Antibody substitutions against a Turicimonas thiol:disulfide interchange protein

The site on this Turicimonas thiol:disulfide interchange protein posed a problem of mixed chemistry. Its loops and helices placed hydrophobic side chains among mostly acidic charged groups, so an antibody Fv had to cover nonpolar surface without stranding charges away from water or a partner. All structures were predicted, and the effect of each substitution on binding was computed rather than measured.

Target sequence: MFIFNETQWPLEDAIKIVKGNGSAKIAVFEDPNCRFYQRYDRETLSKINNVTIYVFLVPFLSEDSMVKACSIWNSVDRAKAFNAWMVEGVEPTANPTERAEMVMKRNIDLMERVGIQSVPATFVADGRGPFGGMHASSLMHKMIHL

Starting Fv: VH: QVQLQESGPGLVKPSETLSLTCTVSGFSINIDALHWVRQAPGKGLEWLGVIFPDGTTTYNTPFTSRLTISVDTSKNQFSLKLSSVTAADTAVYYCARGLPFRIKHWGQGTLVTVSS VL: EIVLTQSPDFQSVTPKEKVTITCRASQSVRSDLHWYQQKPDQSPKLLIKHASTLESGIPSRFSGSGSGTDFTLTINSLEAEDAATYYCQQFRKFRLTFGQGTKLEIK

The predicted pose of the binder on its target:
């Protein structure tokens, strides 16, 4: 089991999204070209609050996934660029760099180490996961009962 | 456990199309890239190409005009077609899976001989 | 295209000796290089990832080092089961390439 909140995870390699007071913490692994993110957002993530979401971009679906991930990572406001692309289809515009590619390759290695076989995948702060799609009430329960 | 099994004819005539199928059992392929690699008798490994989980492909440069890799996710199968073969295409052909940049699981390989 | 050149092509080795295999890239691949082992009549197996990280289940006598264009695979105390062909593989881009291989045989 991989402990999320015990500093085993490189949170500096994630996009940080704070909702409400941000007191609960989850990690979400996601490819920029995943077609299921809008549904996951609509059915689960939009219905939880008081959470910090650490999004680890994992560009494995295509070569374009790496381009998108690096562009989002290099954006001034990473969370805004991520949501604009994933929800609204607004192309990220920052140039990809080798440093951003290194982050993405580290994130893919982390995805493999924690046993993820599909995205989006969610872990709660005590390292339980990966969880796929679930109702918001189930995720809220897991977030609180650490 | 992941199982990869290559299948197809062991003998192909020159100028024809080499066609192989790889069946992946025991796992969904929704995050894995699928690779074909070959090894001519007594020679080293030669990467042919990859099909990404979204169905797009990247081929090794010498093969871009002759190679097609495709996937049938409903059957957990992916395939190789190599057109206009010559004796130089005689090799053991491996299907493999893993990350787009790191191959982890390999099939046993199947020898394809190109001969009249 | 990134060409990987391994040295030596072939080496006869004695058990318990230290063995060093090199891989040189035609242009920098930073640390984006893996090592694979292929025993006779078997499929290749991943040994070392990202130049220096040992794959799970691989004995600690194997190690990797290097970055940029020059990389080394080391077997610190060779065992008979290590007789195999070893390949480096770059992944700087998604068009992967392998080195030509280094064959180790037991004397």
């Amino acid at each position: 089991m991989f402990i999320f909140n015990e500093t085993q995870w490189p949170l500096e390699d994630a996009i940080k999204i704070v909702k409400g007071n941000g007191s609960a913490k989850i990690a979400v692994f996601e490819d920029p070209n995943c077609r299921f993110y809008q549904r996951y957002d609509r059915e689960t993530l939009s219905k939880i609050n008081n959470v910090t979401i650490y999004v680890f971009l994992v560009p494995f679906l295509s070569e374009d996934s790496m381009v998108k991930a690096c562009s989002i990572w290099n954006s001034v406001d990473r969370a805004k660029a991520f949501n604009a692309w994933m929800v609204e289809g607004v192309e990220p515009t920052a140039n990809p760099t080798e440093r951003a590619e290194m982050v993405m390759k580290r994130n893919i290695d982390l995805m493999e180490r924690v046993g993820i076989q599909s995205v989006p995948a969610t872990f709660v702060a005590d390292g339980r996961g990966p969880f796929g799609g679930m109702h918001a009430s189930s995720l809220m329960h897991k977030m609180i009962h650490l | 456990q992941v199982q990869l099994q290559e299948s197809g004819p062991g003998l192909v005539k020159p100028s024809e199309t080499l066609s192989l199928t790889c069946t992946v059992s025991g796992f969904s392929i929704n995050i894995d890239a699928l690779h074909w690699v070959r090894q001519a008798p007594g020679k080293g490994l030669e990467w042919l190409g990859v099909i990404f989980p979204d169905g797009t492909t990247t081929y090794n440069t010498p093969f871009t005009s002759r190679l097609t890799i495709s996937v049938d996710t409903s059957k957990n199968q992916f395939s190789l077609k190599l057109s206009s073969v010559t004796a130089a295409d005689t090799a053991v052909y491996y299907c493999a899976r893993g990350l787009p940049f790191r191959i982890k699981h390999w099939g046993q390989g199947t020898l394809v001989t190109v001969s009249s | 295209e990134i060409v990987l050149t391994q040295s030596p092509d072939f080496q006869s080795v004695t058990p318990k000796e230290k063995v060093t295999i090199t891989c040189r890239a035609s242009q920098s691949v930073r640390s984006d290089l893996h090592w694979y082992q292929q025993k006779p009549d078997q499929s290749p197996k991943l040994l070392i990832k990202h130049a220096s990280t040992l794959e799970s289940g691989i004995p600690s006598r194997f190690s990797g080092s290097g970055s940029g264009t020059d990389f080394t695979l080391t077997i610190n105390s060779l065992e008979a089961e290590d007789a195999a062909t070893y390949y480096c593989q770059q992944f700087r881009k998604f068009r992967l390439t392998f080195g030509q291989g280094t064959k180790l045989e037991i004397k």

Numbering ran sequentially along each chain. Antibody residues are marked heavy or light, and all others belong to the target. Each mutant was compared with the reference, the best design up to that point.

1. Heavy Phe52Asn with light Phe94Asn scored below the starting reference. Heavy Phe52 had rested against target Leu61, Ser62 and Glu63, and light Phe94 against Glu63 and Met66. The mutant could not be placed reliably. Lost aromatic packing was a plausible cause, although the two substitutions were not separated.

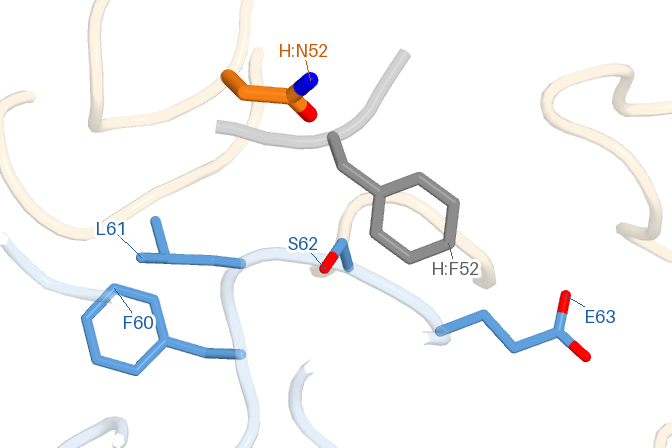
Heavy Phe52Asn beside target Phe60 to Glu63, with the old side chain gray, the new one orange and target residues blue. The close-ups each come from a single predicted structure, whose polar contacts are dashed; only those that persist from model to model count as bonds in the text.

2. Heavy Leu99Tyr made the modelled interaction much weaker. This CDR-H3 leucine had touched Ile108 on a target helix, and no dependable pose emerged with tyrosine. Its larger, rigid ring may not have fitted the space.

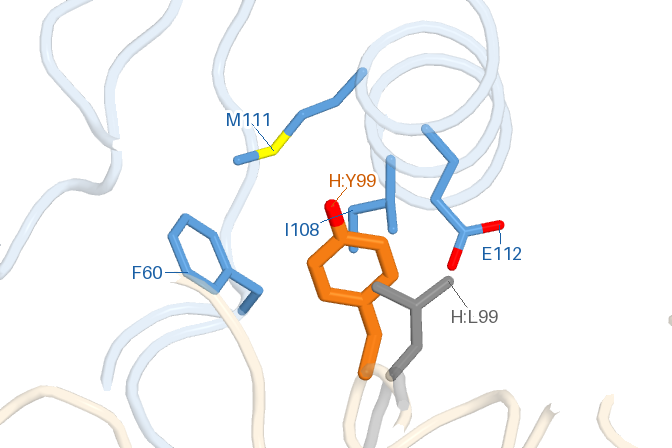
Heavy Leu99Tyr with target Phe60, Ile108, Met111 and Glu112.

3. Heavy Asp54Gly scored far below the reference. The CDR-H2 aspartate had contacted target Leu61 and Ser62 and shared a backbone-to-backbone hydrogen bond with Leu61. The mutant's placement was uncertain. Glycine retains the atoms for that bond, so lost side-chain contact or a more flexible loop seemed the likelier explanation.

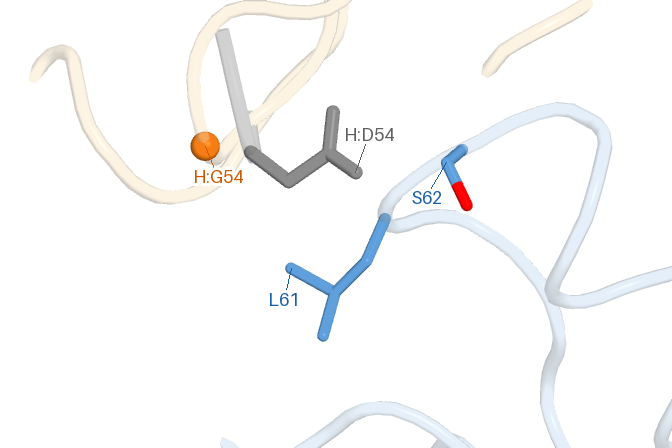
Heavy Asp54Gly laid onto the earlier pose, with target Leu61 and Ser62.

4. With heavy Ile29His and heavy Phe52Trp, the modelled interaction got stronger, and this mutant became the reference. The histidine reached target Gln117, whereas isoleucine had made no consistent contact. Tryptophan kept Leu61, Ser62 and Glu63 and added Phe60, suggesting that its broader ring covered the loop better. Heavy Asn30 gained a backbone hydrogen bond with Gln117 and heavy Ile31 reached Met111, while light Phe94 left Glu63 and Met66. Neither substitution could be credited alone.

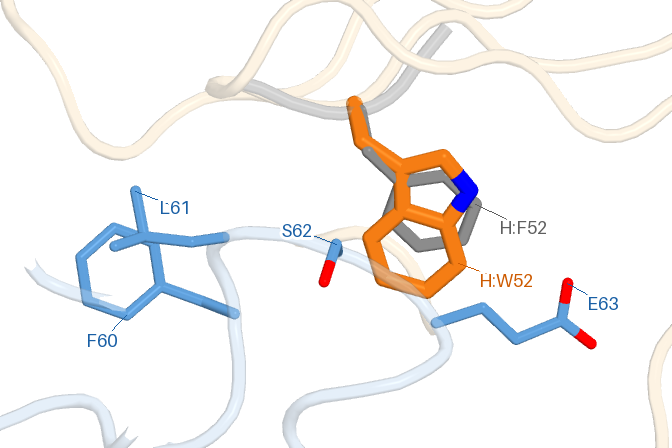
Heavy Phe52Trp with target Phe60, Leu61, Ser62 and Glu63.

5. Heavy Trp52Tyr scored far below the new reference. Tryptophan had spanned target Phe60 to Glu63, but tyrosine gave no trustworthy pose. An aromatic ring was apparently not sufficient: tyrosine offered less surface, and its hydroxyl may have been awkward to accommodate.

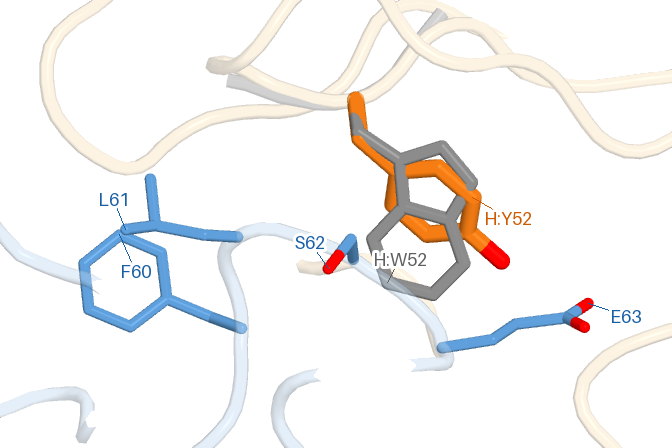
Heavy Trp52Tyr beside target Phe60 to Glu63.

6. Heavy Phe101Tyr scored above the reference and was carried forward. The CDR-H3 ring kept its contacts with target Met66 and Ile108 and added Lys105. A polar-tipped ring plausibly suited this border between nonpolar and charged residues. Contacts with Gln117 also rearranged: heavy Ser28 gained a hydrogen bond to its backbone, while heavy His29 lost its packing and heavy Asn30 its bond.

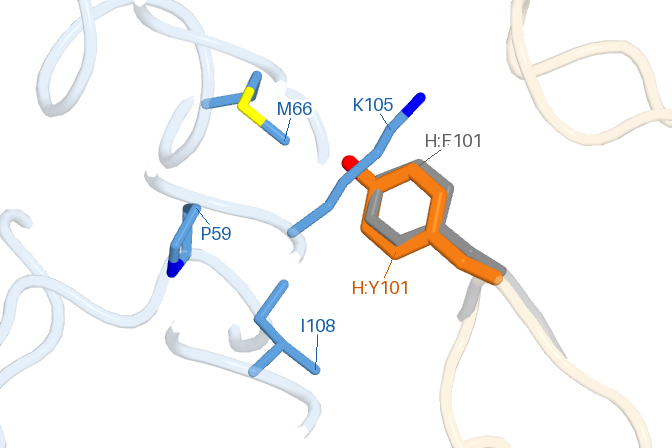
Heavy Phe101Tyr among target Pro59, Met66, Lys105 and Ile108.

7. Light Arg95Tyr greatly weakened the modelled interaction. The CDR-L3 arginine had formed a salt bridge with target Glu63, whereas tyrosine found no lasting partner. Among other shifts, heavy Trp52 lost Phe60 and heavy Leu99 lost Glu112. New hydrogen bonds from heavy Tyr101 to Asp109 and the Lys105 backbone apparently could not offset the missing charge pair and packing.

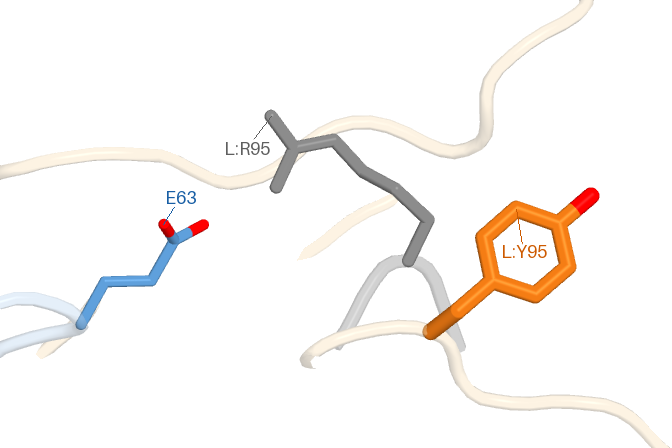
Light Arg95Tyr with target Glu63.

8. The heavy Leu99Lys mutant scored below the reference. Leucine had lain against target Ile108 and Glu112. Lysine kept only Ile108 and formed no salt bridge despite the nearby acid, while heavy Ser28 and heavy Asn30 lost contacts with Gln117 and Ser118, respectively. Together with the tyrosine result here, this suggested a preference for a moderately sized aliphatic residue.

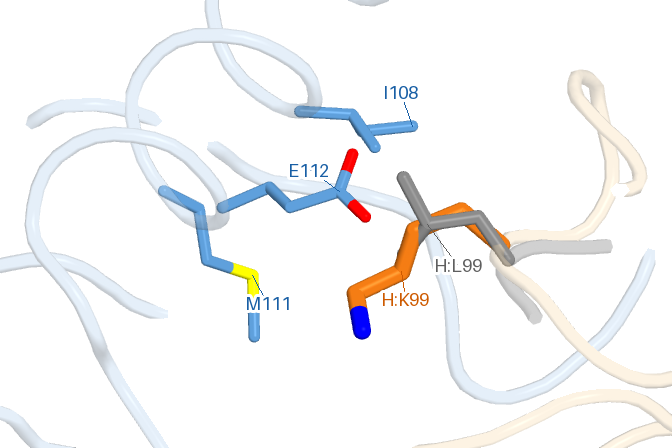
Heavy Leu99Lys with target Ile108, Met111 and Glu112.

9. Light Phe91Glu scored about level with the reference and was not kept. In CDR-L3, a salt bridge to target Lys105 replaced packing and a backbone hydrogen bond with that lysine. Light Phe94 regained Glu63 and Met66, but heavy-chain contacts with Phe60, Glu112 and Gln117 were lost. The gains and losses may have cancelled.

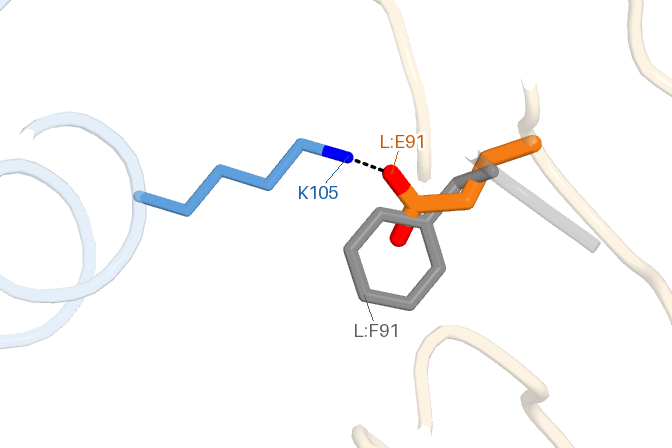
Light Phe91Glu beside target Lys105.

10. Heavy Asp32Tyr strengthened the modelled interaction and entered the reference. The CDR-H1 aspartate had lacked a stable target contact, whereas tyrosine lay against Glu112 and hydrogen-bonded to it. Heavy Ser28 lost its bond to Gln117. A longer, neutral hydrogen-bond donor probably suited this acidic helix better than another negative charge.

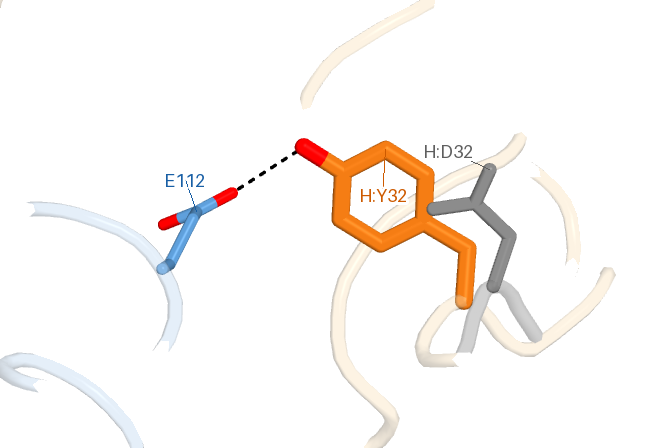
Heavy Asp32Tyr with target Glu112.

11. Light Phe91Tyr left the modelled interaction essentially unchanged, so phenylalanine stayed. Both residues contacted target Lys105 and hydrogen-bonded to it through their backbone. The added hydroxyl found no target partner, and light His50 lost its contacts with Asp109.

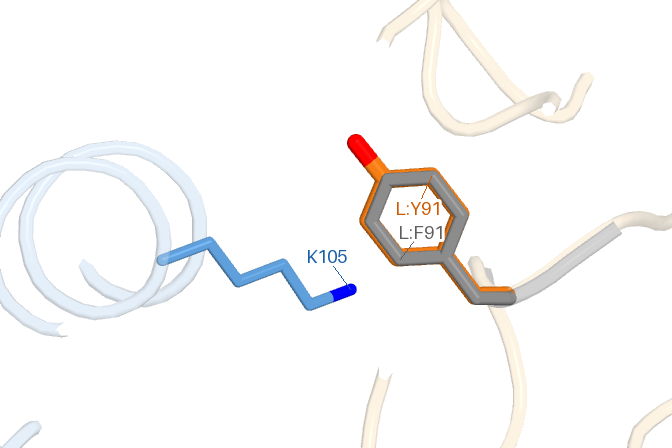
Light Phe91Tyr beside target Lys105.

12. Combining heavy Trp52Tyr and heavy Tyr101Phe gave a mutant that scored far below the reference. Heavy Tyr52 held target Leu61 to Glu63 but missed Phe60. Heavy Phe101 retained Ile108 and exchanged Met66 and Lys105 for Asp109. Earlier single substitutions suggested that both changes were costly, although their shares here were unknown.

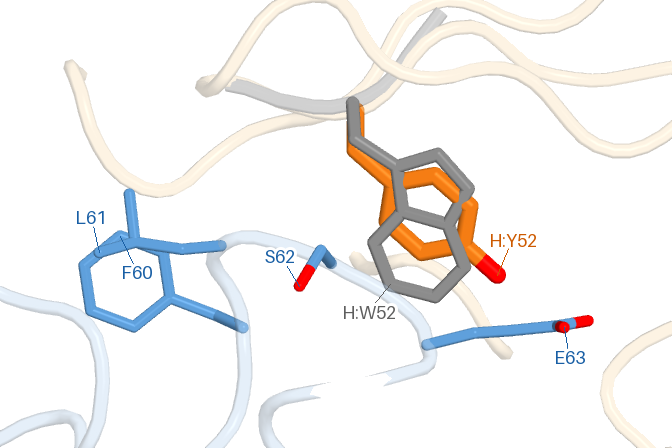
Heavy Trp52Tyr with target Phe60, Leu61, Ser62 and Glu63.

13. With heavy Trp52Gln, the modelled interaction became far weaker. A hydrogen bond to the target Leu61 backbone replaced the broad indole packing, and the antibody shifted. Heavy Tyr32 moved from Glu112 to Gln117, and heavy Pro53 lost Phe60. New contacts with Val119 and Glu98 did not compensate, suggesting that tryptophan helped position the whole interface.

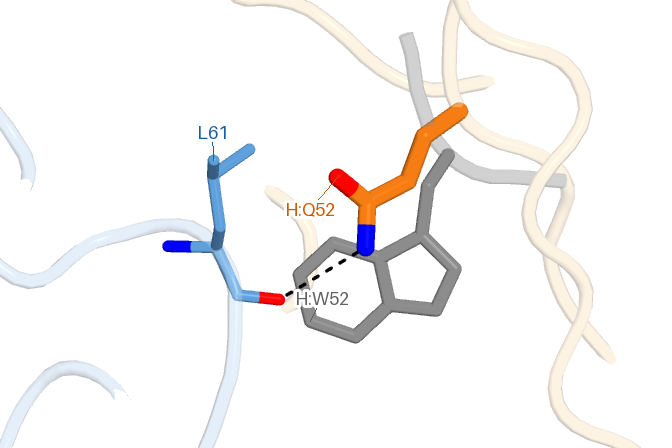
Heavy Trp52Gln near target Leu61, with the old binder laid onto the new pose.

14. Heavy Asn30Ser scored much like the reference, which was retained. Asparagine had only grazed target Phe60, Gln117 and Ser118, while serine bonded to the Gln117 backbone through both its backbone and its side chain. Such bonds may have done little more than replace bonds to water.

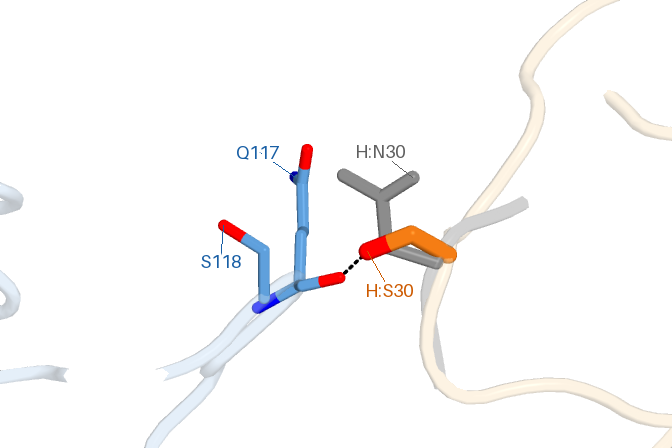
Heavy Asn30Ser with target Gln117 and Ser118.

15. Light His50Lys made no appreciable difference to the modelled interaction and was not adopted. The CDR-L2 histidine had touched and hydrogen-bonded to target Asp109, and lysine formed a salt bridge instead. Either seemed an adequate partner for that carboxylate.

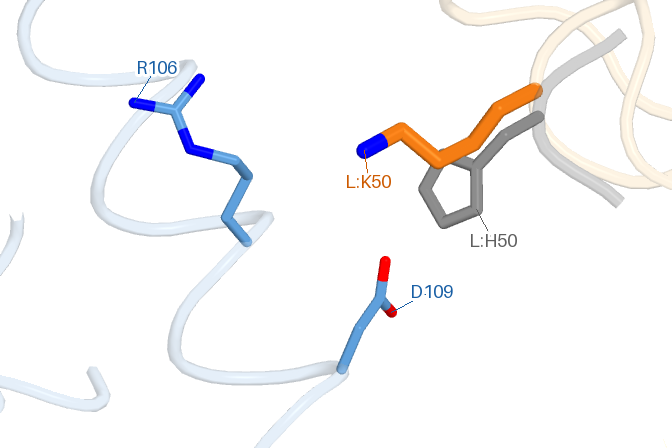
Light His50Lys with target Arg106 and Asp109.

16. Heavy Trp52Met scored far below the reference. Where tryptophan had covered target Phe60 to Glu63, methionine merely brushed Leu61. Heavy Asp54 lost its backbone bond with Leu61 and its contact with Ser62, and heavy Thr58 lost its hydrogen bond to Glu63. A flexible hydrophobic chain apparently could not support CDR-H2 as the flat indole had.

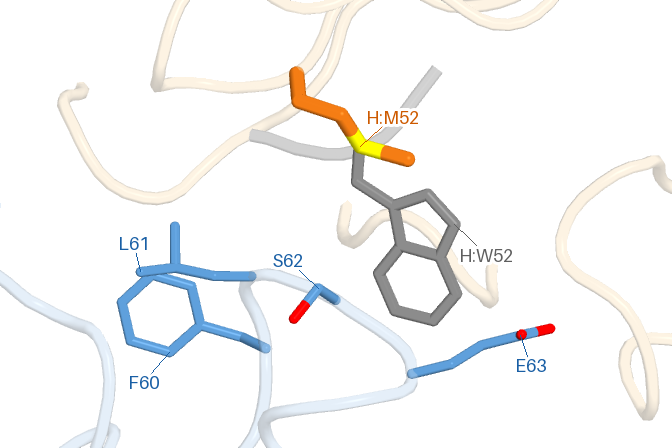
Heavy Trp52Met beside target Phe60 to Glu63.

The best design was mutant 10, carrying heavy Ile29His, Asp32Tyr, Phe52Trp and Phe101Tyr with an unchanged light chain. It scored far above the start, and its interface was predicted with confidence.

Final Fv: VH: QVQLQESGPGLVKPSETLSLTCTVSGFSHNIYALHWVRQAPGKGLEWLGVIWPDGTTTYNTPFTSRLTISVDTSKNQFSLKLSSVTAADTAVYYCARGLPYRIKHWGQGTLVTVSS VL: EIVLTQSPDFQSVTPKEKVTITCRASQSVRSDLHWYQQKPDQSPKLLIKHASTLESGIPSRFSGSGSGTDFTLTINSLEAEDAATYYCQQFRKFRLTFGQGTKLEIK

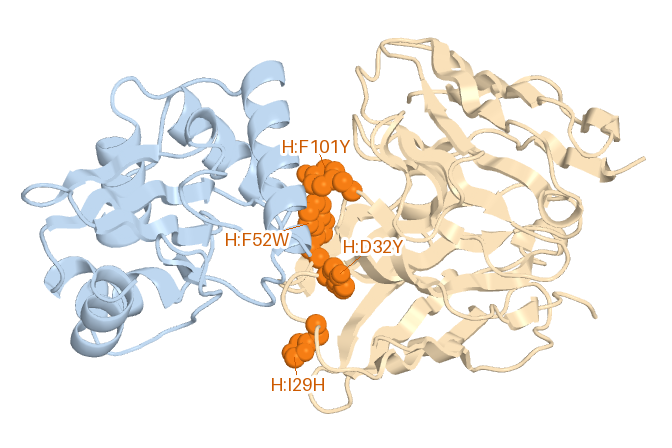
The final complex, with the target pale blue, the binder pale orange and side chains that differ from the start as orange spheres.

Overall, the predictions favored broad aromatic packing bordered by complementary polar groups. Tryptophan was preferred at heavy 52, covering target Phe60 to Glu63 alongside heavy Pro53 and heavy Asp54. The helical surface favored compact, nonpolar heavy Leu99 against Ile108, heavy Tyr101 across Met66, Lys105 and Ile108, and heavy Tyr32 bonded to Glu112. Arginine was preferred to tyrosine at light 95, although its Glu63 bridge was not among the final design's main contacts.

The final model also placed heavy Ile31 on Phe60 and Met111, and paired heavy Arg102 with Asp109 and Glu112, light Arg30 and light Arg92 with Glu98, and light Asp32 with Lys105, though these positions were never varied. Heavy 30, light 50 and light 91 tolerated the alternatives tried, but new hydrogen bonds or salt bridges there brought no predicted gain. The predictions argued against smaller replacements for heavy Trp52, glycine at heavy 54, and a bulky ring or positive charge at heavy 99.